Edits to a Minibinder Against a MazF Family Regulator

The target is a MazF family transcriptional regulator from Bacillales.

Target sequence: MTDKKQYVDSEIENLKSRLERELKKTDSTYQWKVKKIIDSIVEKCELDEKSKKHAGEKKSHHRKFHPVRPVRGEIYNVLLSPDNVGTELNNNHLCVIISNPKKNIYSEKVNVVPIEGDGRRIDPMNNIQLTNEDLEFGTITKDPSRIIGGDIMTIDKARIDRKVAKLSPEKLEEVMAMVTSQLGI

Starting binder sequence: QFSAYERDSPNYKVFVKLLAKSRGKSAEEITQEEVENIDLDDYTDEEIQQADDELSEEEWAAQ

Predicted starting complex, target first:
Amino acid sequence: MTDKKQYVDSEIENLKSRLERELKKTDSTYQWKVKKIIDSIVEKCELDEKSKKHAGEKKSHHRKFHPVRPVRGEIYNVLLSPDNVGTELNNNHLCVIISNPKKNIYSEKVNVVPIEGDGRRIDPMNNIQLTNEDLEFGTITKDPSRIIGGDIMTIDKARIDRKVAKLSPEKLEEVMAMVTSQLGI
Amino acid sequence: QFSAYERDSPNYKVFVKLLAKSRGKSAEEITQEEVENIDLDDYTDEEIQQADDELSEEEWAAQ
């Protein structure tokens, strides 16, 4: 018992020393990148705990329905971590819910497509322009944006944050047509 | 703590809308027992989506 605690404490000090060395390097861009990676680790652990809490709520109430219920066509802020090193400064994205209603009811996961904030240049094979006129409810701050219909993602519902807007039925139909085309259906 | 079967939950509200339409009843006539026993296989994705859209409209209007 005492030896195990002392071993754990020494590993923590080793990790702290290694991180301190990286943070004390003189390149401020590098220091910022290391800080972002560390923050991302903590955020991911918190999201994993949230996901476990959702699963516990479902199980403890003997329910078949997941406690988080997004609606297809709604736009949410989604808490994403960087997929690779040296990417964008802001990892969070607005995303459109595209999964079918029963998956949105039952599953711990949903399907989404991301929104990028530079909608002035559209690749019509892969992007759809999004303006505030395309929204039935809510607003987006970056008008125009672009919906990346080719970047179909599966995310855990714990990553779903604030509801921002909802697409008009006509714009949702356009998005779903792009998604279908991307899957060769 | 939020439960999927509480009257204020999004799932409960959508299930009331689905049952009311399919059984020809008003929302007030739908019982908690009916909601708890709902079988979503009786409904198409389009029917569920329509009920979801109606709830979304109500939620935005209430802001």

Every structure and binding effect described here is a computational prediction, with no experiment behind it.

1. The starting binder is the first template, the best design so far against which a candidate is compared. This candidate carries S3W and W60L. Ser3 makes no lasting target contact, while Trp60, in the binder's fourth helix, rests against the target's Phe137, Gly138, Lys163, Val164 and Ala165. The pair is predicted to impair binding severely, and no reliable bound arrangement emerges. Leucine may be too small to cover the same patch as tryptophan, although the new bulk at position 3 could also be responsible.

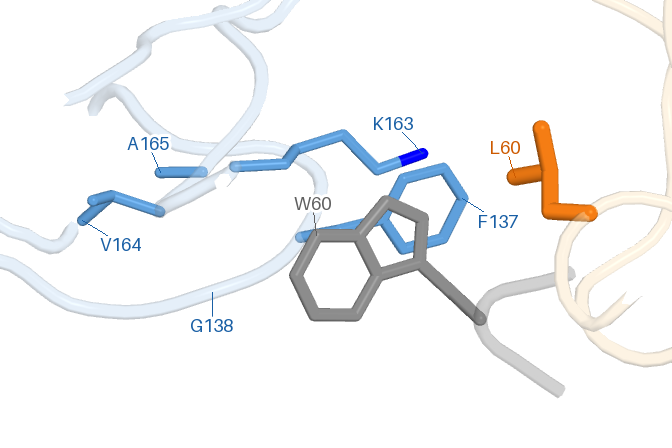
W60L on the template's pose near target Phe137, Gly138 and Lys163 to Ala165, with the old side chain gray, the new one orange and target residues blue. In every panel, a dashed line is a polar contact in that particular model; the text follows the consensus of the predictions, so the two can differ.

2. The edits I48K and D53E both fall in the fourth helix. Ile48 lies against target Pro101 and Lys102, and Asp53 forms a salt bridge with target Lys166. The candidate scores far below the template. Glu53 keeps the bridge and reaches target Val71, but the binder shifts, and Lys48 instead meets target Phe65, Ile105 and Tyr106. Binder Tyr5 loses its contacts with target Arg63 and Phe65. A plausible cause is the positive charge introduced beside Lys102, though neither edit is tested alone.

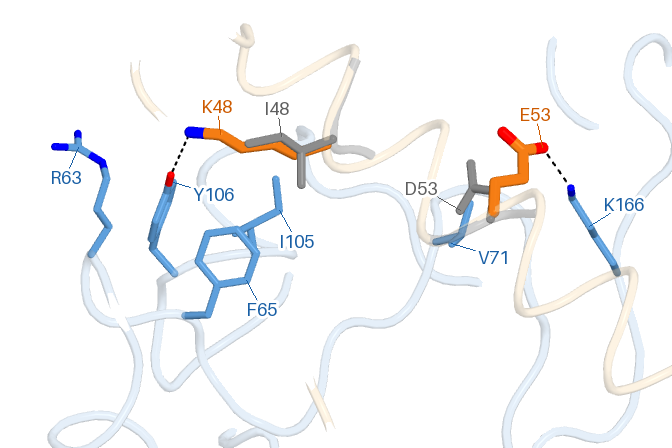
I48K and D53E, with the old binder overlaid on the new pose, among target Arg63, Phe65, Val71, Ile105, Tyr106 and Lys166.

3. Next come I48W and S56Y. Ile48 occupies the site at target Pro101 and Lys102, while Ser56 donates or accepts hydrogen bonds at target Glu74 and Lys166. This candidate is predicted to bind much more weakly and has no dependable placement. Either aromatic ring could crowd a space that suits a smaller residue, and tyrosine would hold its hydroxyl much farther out than serine does.

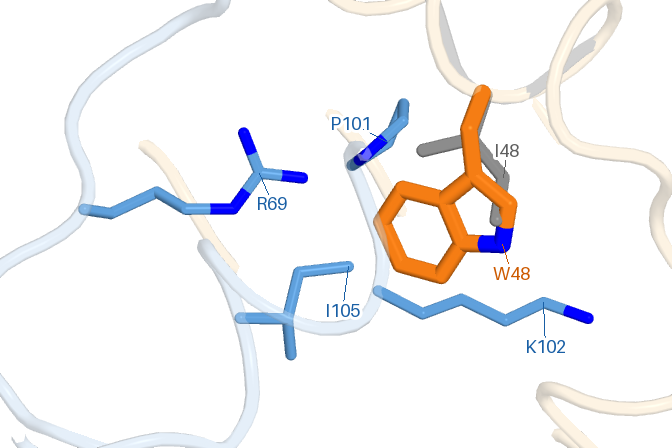
I48W on the template's pose, near target Arg69, Pro101, Lys102 and Ile105.

4. This candidate combines F15Y and Q49L. Phe15, in the second helix, touches target Phe65, and Gln49 hydrogen-bonds to both the backbone and side chain of target Arg72. Binding is predicted to suffer greatly, with no convincing complex. A leucine side chain cannot make glutamine's hydrogen bonds, which offers one explanation. Adding a hydroxyl to a nonpolar aromatic contact offers another.

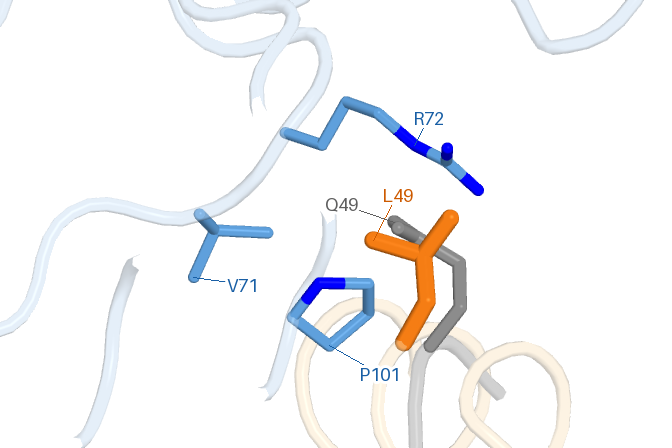
Q49L on the template's pose, near target Val71, Arg72 and Pro101.

5. The single edit D45Q replaces an aspartate in the fourth helix that sits against target Pro101. The result scores far below the template, and its position on the target is uncertain. The Pro101 contact alone does not explain so large an effect. Aspartate's negative charge may suit the neighborhood of target Arg72 and Lys102, or its shorter side chain may fit better.

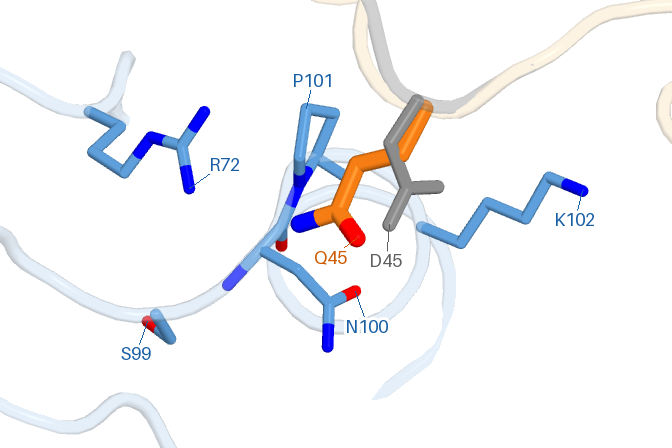
D45Q on the template's pose, near target Arg72 and Ser99 to Lys102.

6. In Q1S and L55A, the terminal Gln1 only grazes target His61, and Leu55, in the fourth helix, has no regular target partner. The candidate scores about level with the template, which is retained. Neither new residue engages the target. Elsewhere, binder Phe15 gains target Ile105 while binder Tyr5 loses target Phe65. These side chains apparently contribute little in this pose.

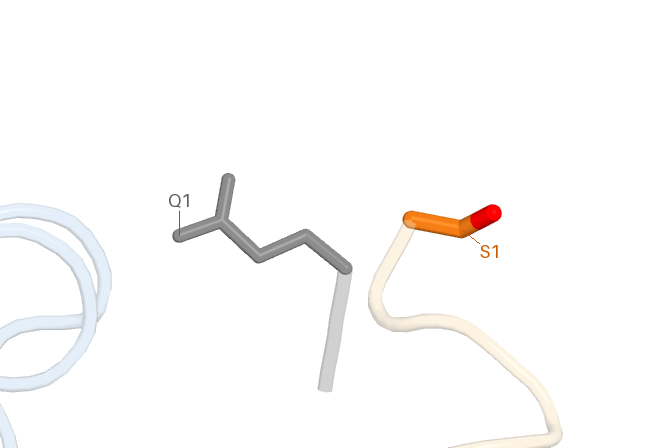
Q1S, with the old binder overlaid on the new pose and no target residue close enough to be drawn.

7. The edits F2H and I48L change a loop phenylalanine with no persistent target contact and the isoleucine beside target Pro101 and Lys102. Together they are predicted to improve binding, and the candidate becomes the template. His2 remains unengaged, and Leu48 keeps the same partners. Binder Asp45 gains a salt bridge to target Arg72, and binder Asn11 gains contact with target Phe65 as Tyr5 loses it. Leucine preserves size and hydrophobicity with different branching, which may seat the helix better, but a contribution from His2 cannot be excluded.

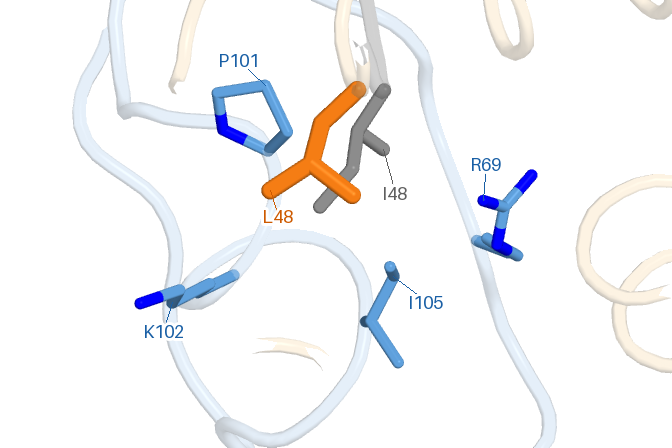
I48L beside target Arg69, Pro101, Lys102 and Ile105.

8. The edit I38T alters a loop residue that has no consistent contact with the target. Predicted binding is essentially unchanged, so the edit is not kept. Thr38 finds no partner either. The binder shifts, and its Tyr5 and Leu40 gain target Phe65 while its Asn11 loses that contact and Leu40 leaves target Tyr106. The gains and losses may roughly cancel.

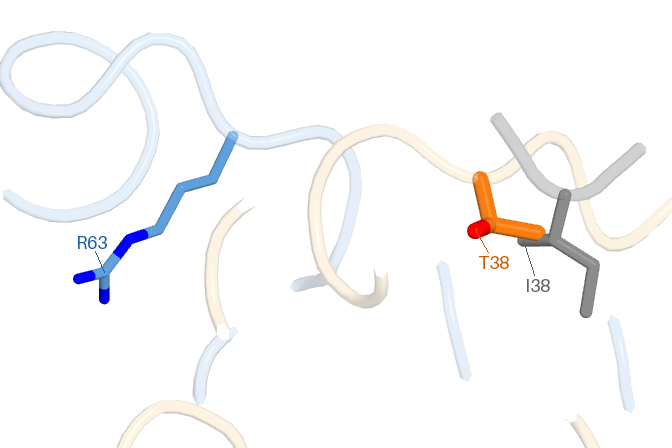
I38T near target Arg63.

9. Here L48I restores the original residue beside target Pro101 and Lys102, and W60E replaces the tryptophan spanning target Phe137, Gly138, Lys163 and Val164. Much weaker binding is predicted. Ile48 keeps its partners, but Glu60 reaches only Phe137. The pose moves, and binder Asp45 loses its bridge to target Arg72. Since isoleucine supported a bound pose earlier, the missing broad ring is the likelier cause. That reading agrees with candidate 1, although neither isolates position 60.

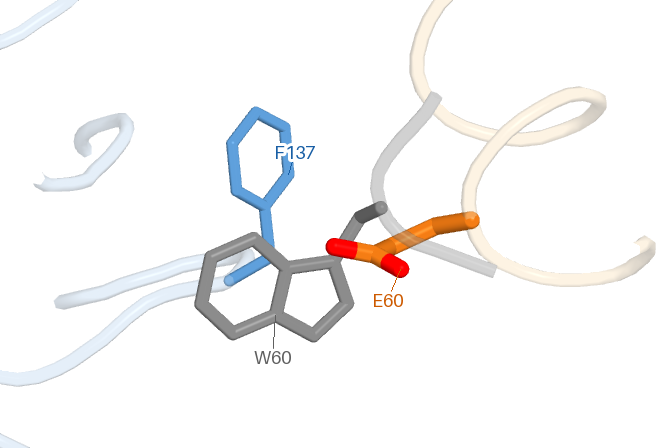
W60E near target Phe137, with the old binder overlaid on the new pose.

10. The edit L48Q, made alone, replaces the leucine that contacts target Pro101 and Lys102. It is predicted to impair binding sharply, leaving no trustworthy pose. Glutamine is similar in size but polar, so the site probably needs a nonpolar surface against the proline ring and the hydrocarbon stem of the lysine. Taken with the lysine and tryptophan candidates, this points to a medium-sized aliphatic residue.

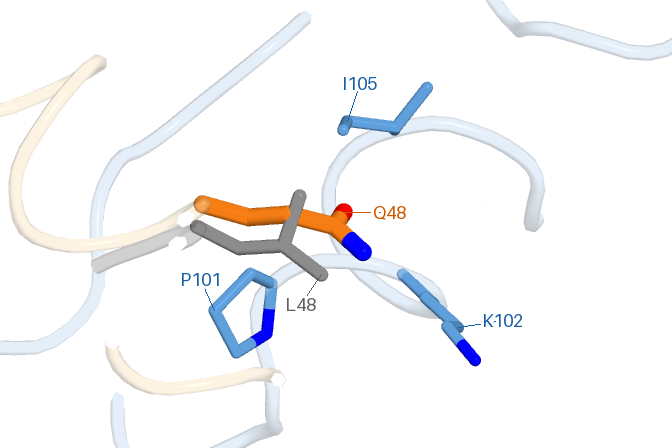
L48Q on the template's pose, near target Pro101, Lys102 and Ile105.

11. The edits S56E and E57K are neighbors in the fourth helix. Ser56 touches target Val71 and Lys166 and hydrogen-bonds to target Glu74, while Glu57 lies near the like charge of target Glu136. The candidate scores far below the template. Glu56 forms salt bridges with target Lys163 and Lys166 but presses against Glu74, and Lys57 settles on target Phe137 without bridging to Glu136. Binder Asp45 also loses its bridge to target Arg72. Replacing a hydrogen bond to Glu74 with repulsion may outweigh the new attractions.

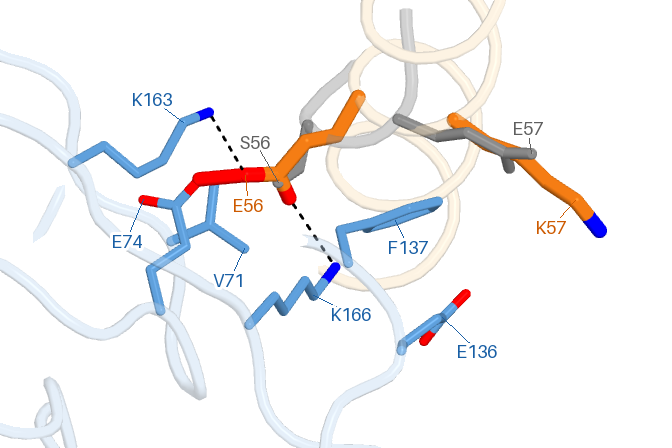
S56E and E57K among target Val71, Glu74, Glu136, Phe137, Lys163 and Lys166.

12. The edit E57R changes only the glutamate near target Glu136. This candidate is predicted to bind more tightly and becomes the template. Arg57 lies against Glu136 and forms a salt bridge with it, so the gain probably comes from turning repulsion into attraction. A positive charge is evidently acceptable here, which casts more suspicion on S56E in the preceding candidate, although lysine and arginine need not behave alike.

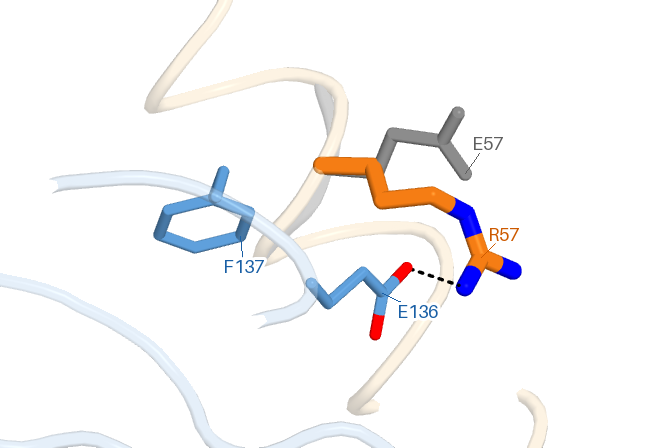
E57R beside target Glu136 and Phe137.

13. This candidate pairs E6L with D52Q. Glu6, in the first helix, has no stable target contact, while Asp52, in the fourth, bridges to target Arg69 and touches target Val71. It scores above the template and replaces it. Leu6 now rests on target Phe65. Gln52 keeps Val71 and exchanges the salt bridge for hydrogen bonds with Arg69, including one involving backbone. As the pose shifts, binder Ser9 hydrogen-bonds to the backbone of target Phe65 and His66, although binder Asp45 loses its bridge to target Arg72. Better coverage of this target loop may explain the gain, which cannot be assigned to either edit alone.

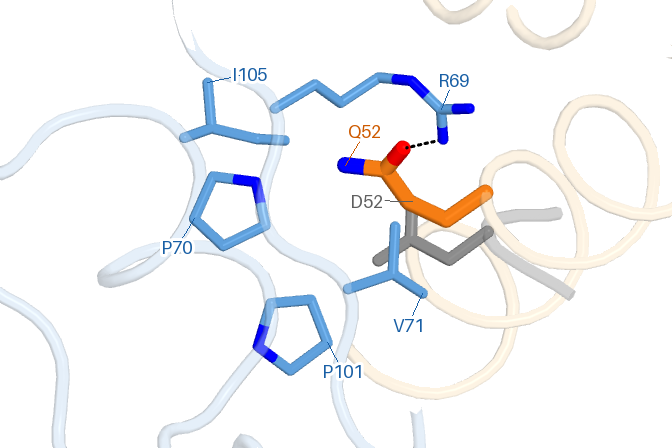
D52Q among target Arg69, Pro70, Val71, Pro101 and Ile105.

14. The edit N11Y replaces an asparagine in the second helix that hydrogen-bonds to the backbone of target Lys64. It is predicted to impair binding, and the template stands. Tyr11 contacts target Arg69 and Ile105 instead, the binder moves, and its Leu6 and Ser9 lose target Phe65. The ring seems to gain its new contacts at the expense of the fit around that residue.

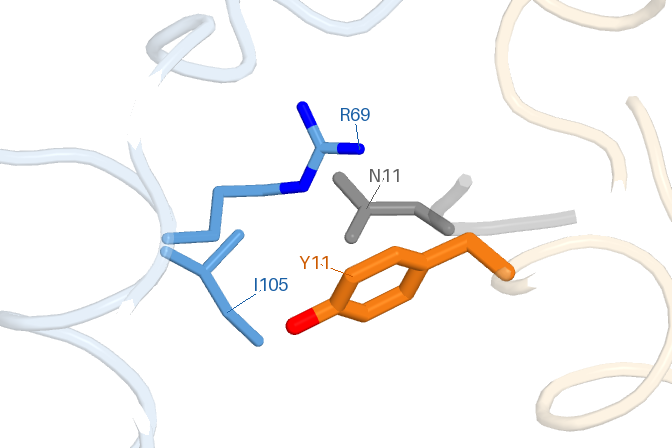
N11Y near target Arg69 and Ile105, with the old binder overlaid on the new pose.

15. In V35Y, the residue replaced is a valine of the third helix that lies against target Phe65. The candidate falls far below the template in score. Despite its size, Tyr35 only brushes Phe65. Binder Leu6 loses that residue too, and binder Ser9 loses its hydrogen bonds to the target backbone. Tyrosine is probably too bulky for the cluster surrounding Phe65.

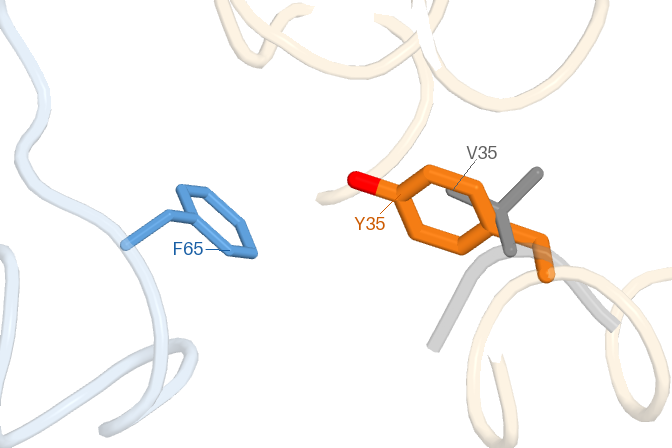
V35Y beside target Phe65.

16. The edits L40H and Y43Q lie in the loop before the fourth helix. Leu40 contacts target Ile105 and Tyr106, while Tyr43 has no sustained target contact. The pair is predicted to weaken binding greatly and is not kept. His40 hydrogen-bonds to Tyr106 and touches target Phe65 but leaves Ile105, and Gln43 makes a backbone hydrogen bond with target Lys102. Binder Ser9 again loses target Phe65 and His66. The new polar bonds may be poor compensation for leucine's nonpolar fit, though losing Tyr43 could also unsettle the binder's loop.

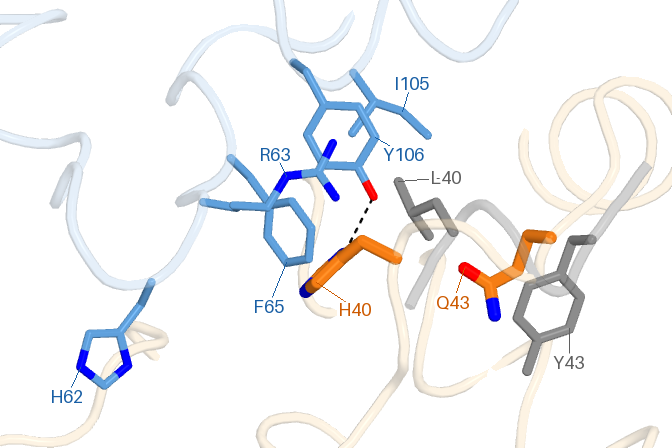
L40H and Y43Q near target His62, Arg63, Phe65, Ile105 and Tyr106.

The best design is candidate 13, which carries F2H, E6L, I48L, D52Q and E57R. It scores far above the starting binder, and its interface is predicted with confidence.

Final binder sequence: QHSAYLRDSPNYKVFVKLLAKSRGKSAEEITQEEVENIDLDDYTDEELQQAQDELSREEWAAQ

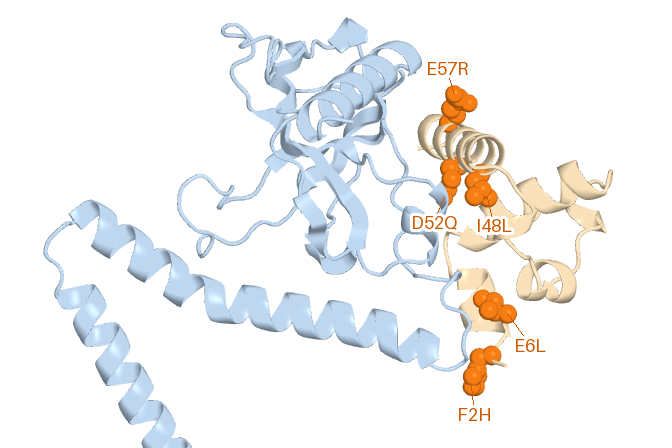
The final complex, with the target pale blue, the binder pale orange and side chains that differ from the start shown as orange spheres.

The predictions favor a binder whose fourth helix carries a medium-sized aliphatic residue at 48 against target Pro101 and Lys102, and probably a broad aromatic at 60 over target Phe137, Gly138, Lys163 and Val164. Along that helix, they favor aspartate at 45, glutamines at 49 and 52 for target Arg72 and Arg69, an acid at 53 for target Lys166, a small hydrogen-bonding residue at 56 by target Glu74, and arginine at 57 opposite target Glu136. Around target Phe65, the favored arrangement has nonpolar Leu6, Phe15 and Val35, with Ser9 and Asn11 bonding to the target backbone and Leu40 covering target Ile105 and Tyr106.

The predictions argue most directly against glutamine at 45 or 48 and tyrosine at 11 or 35. Paired edits also caution against bulk or charge at 48 and 56, polarity at 40, and a smaller residue at 60. In these models, an added salt bridge or hydrogen bond is no guarantee of a gain when the surrounding fit is disturbed.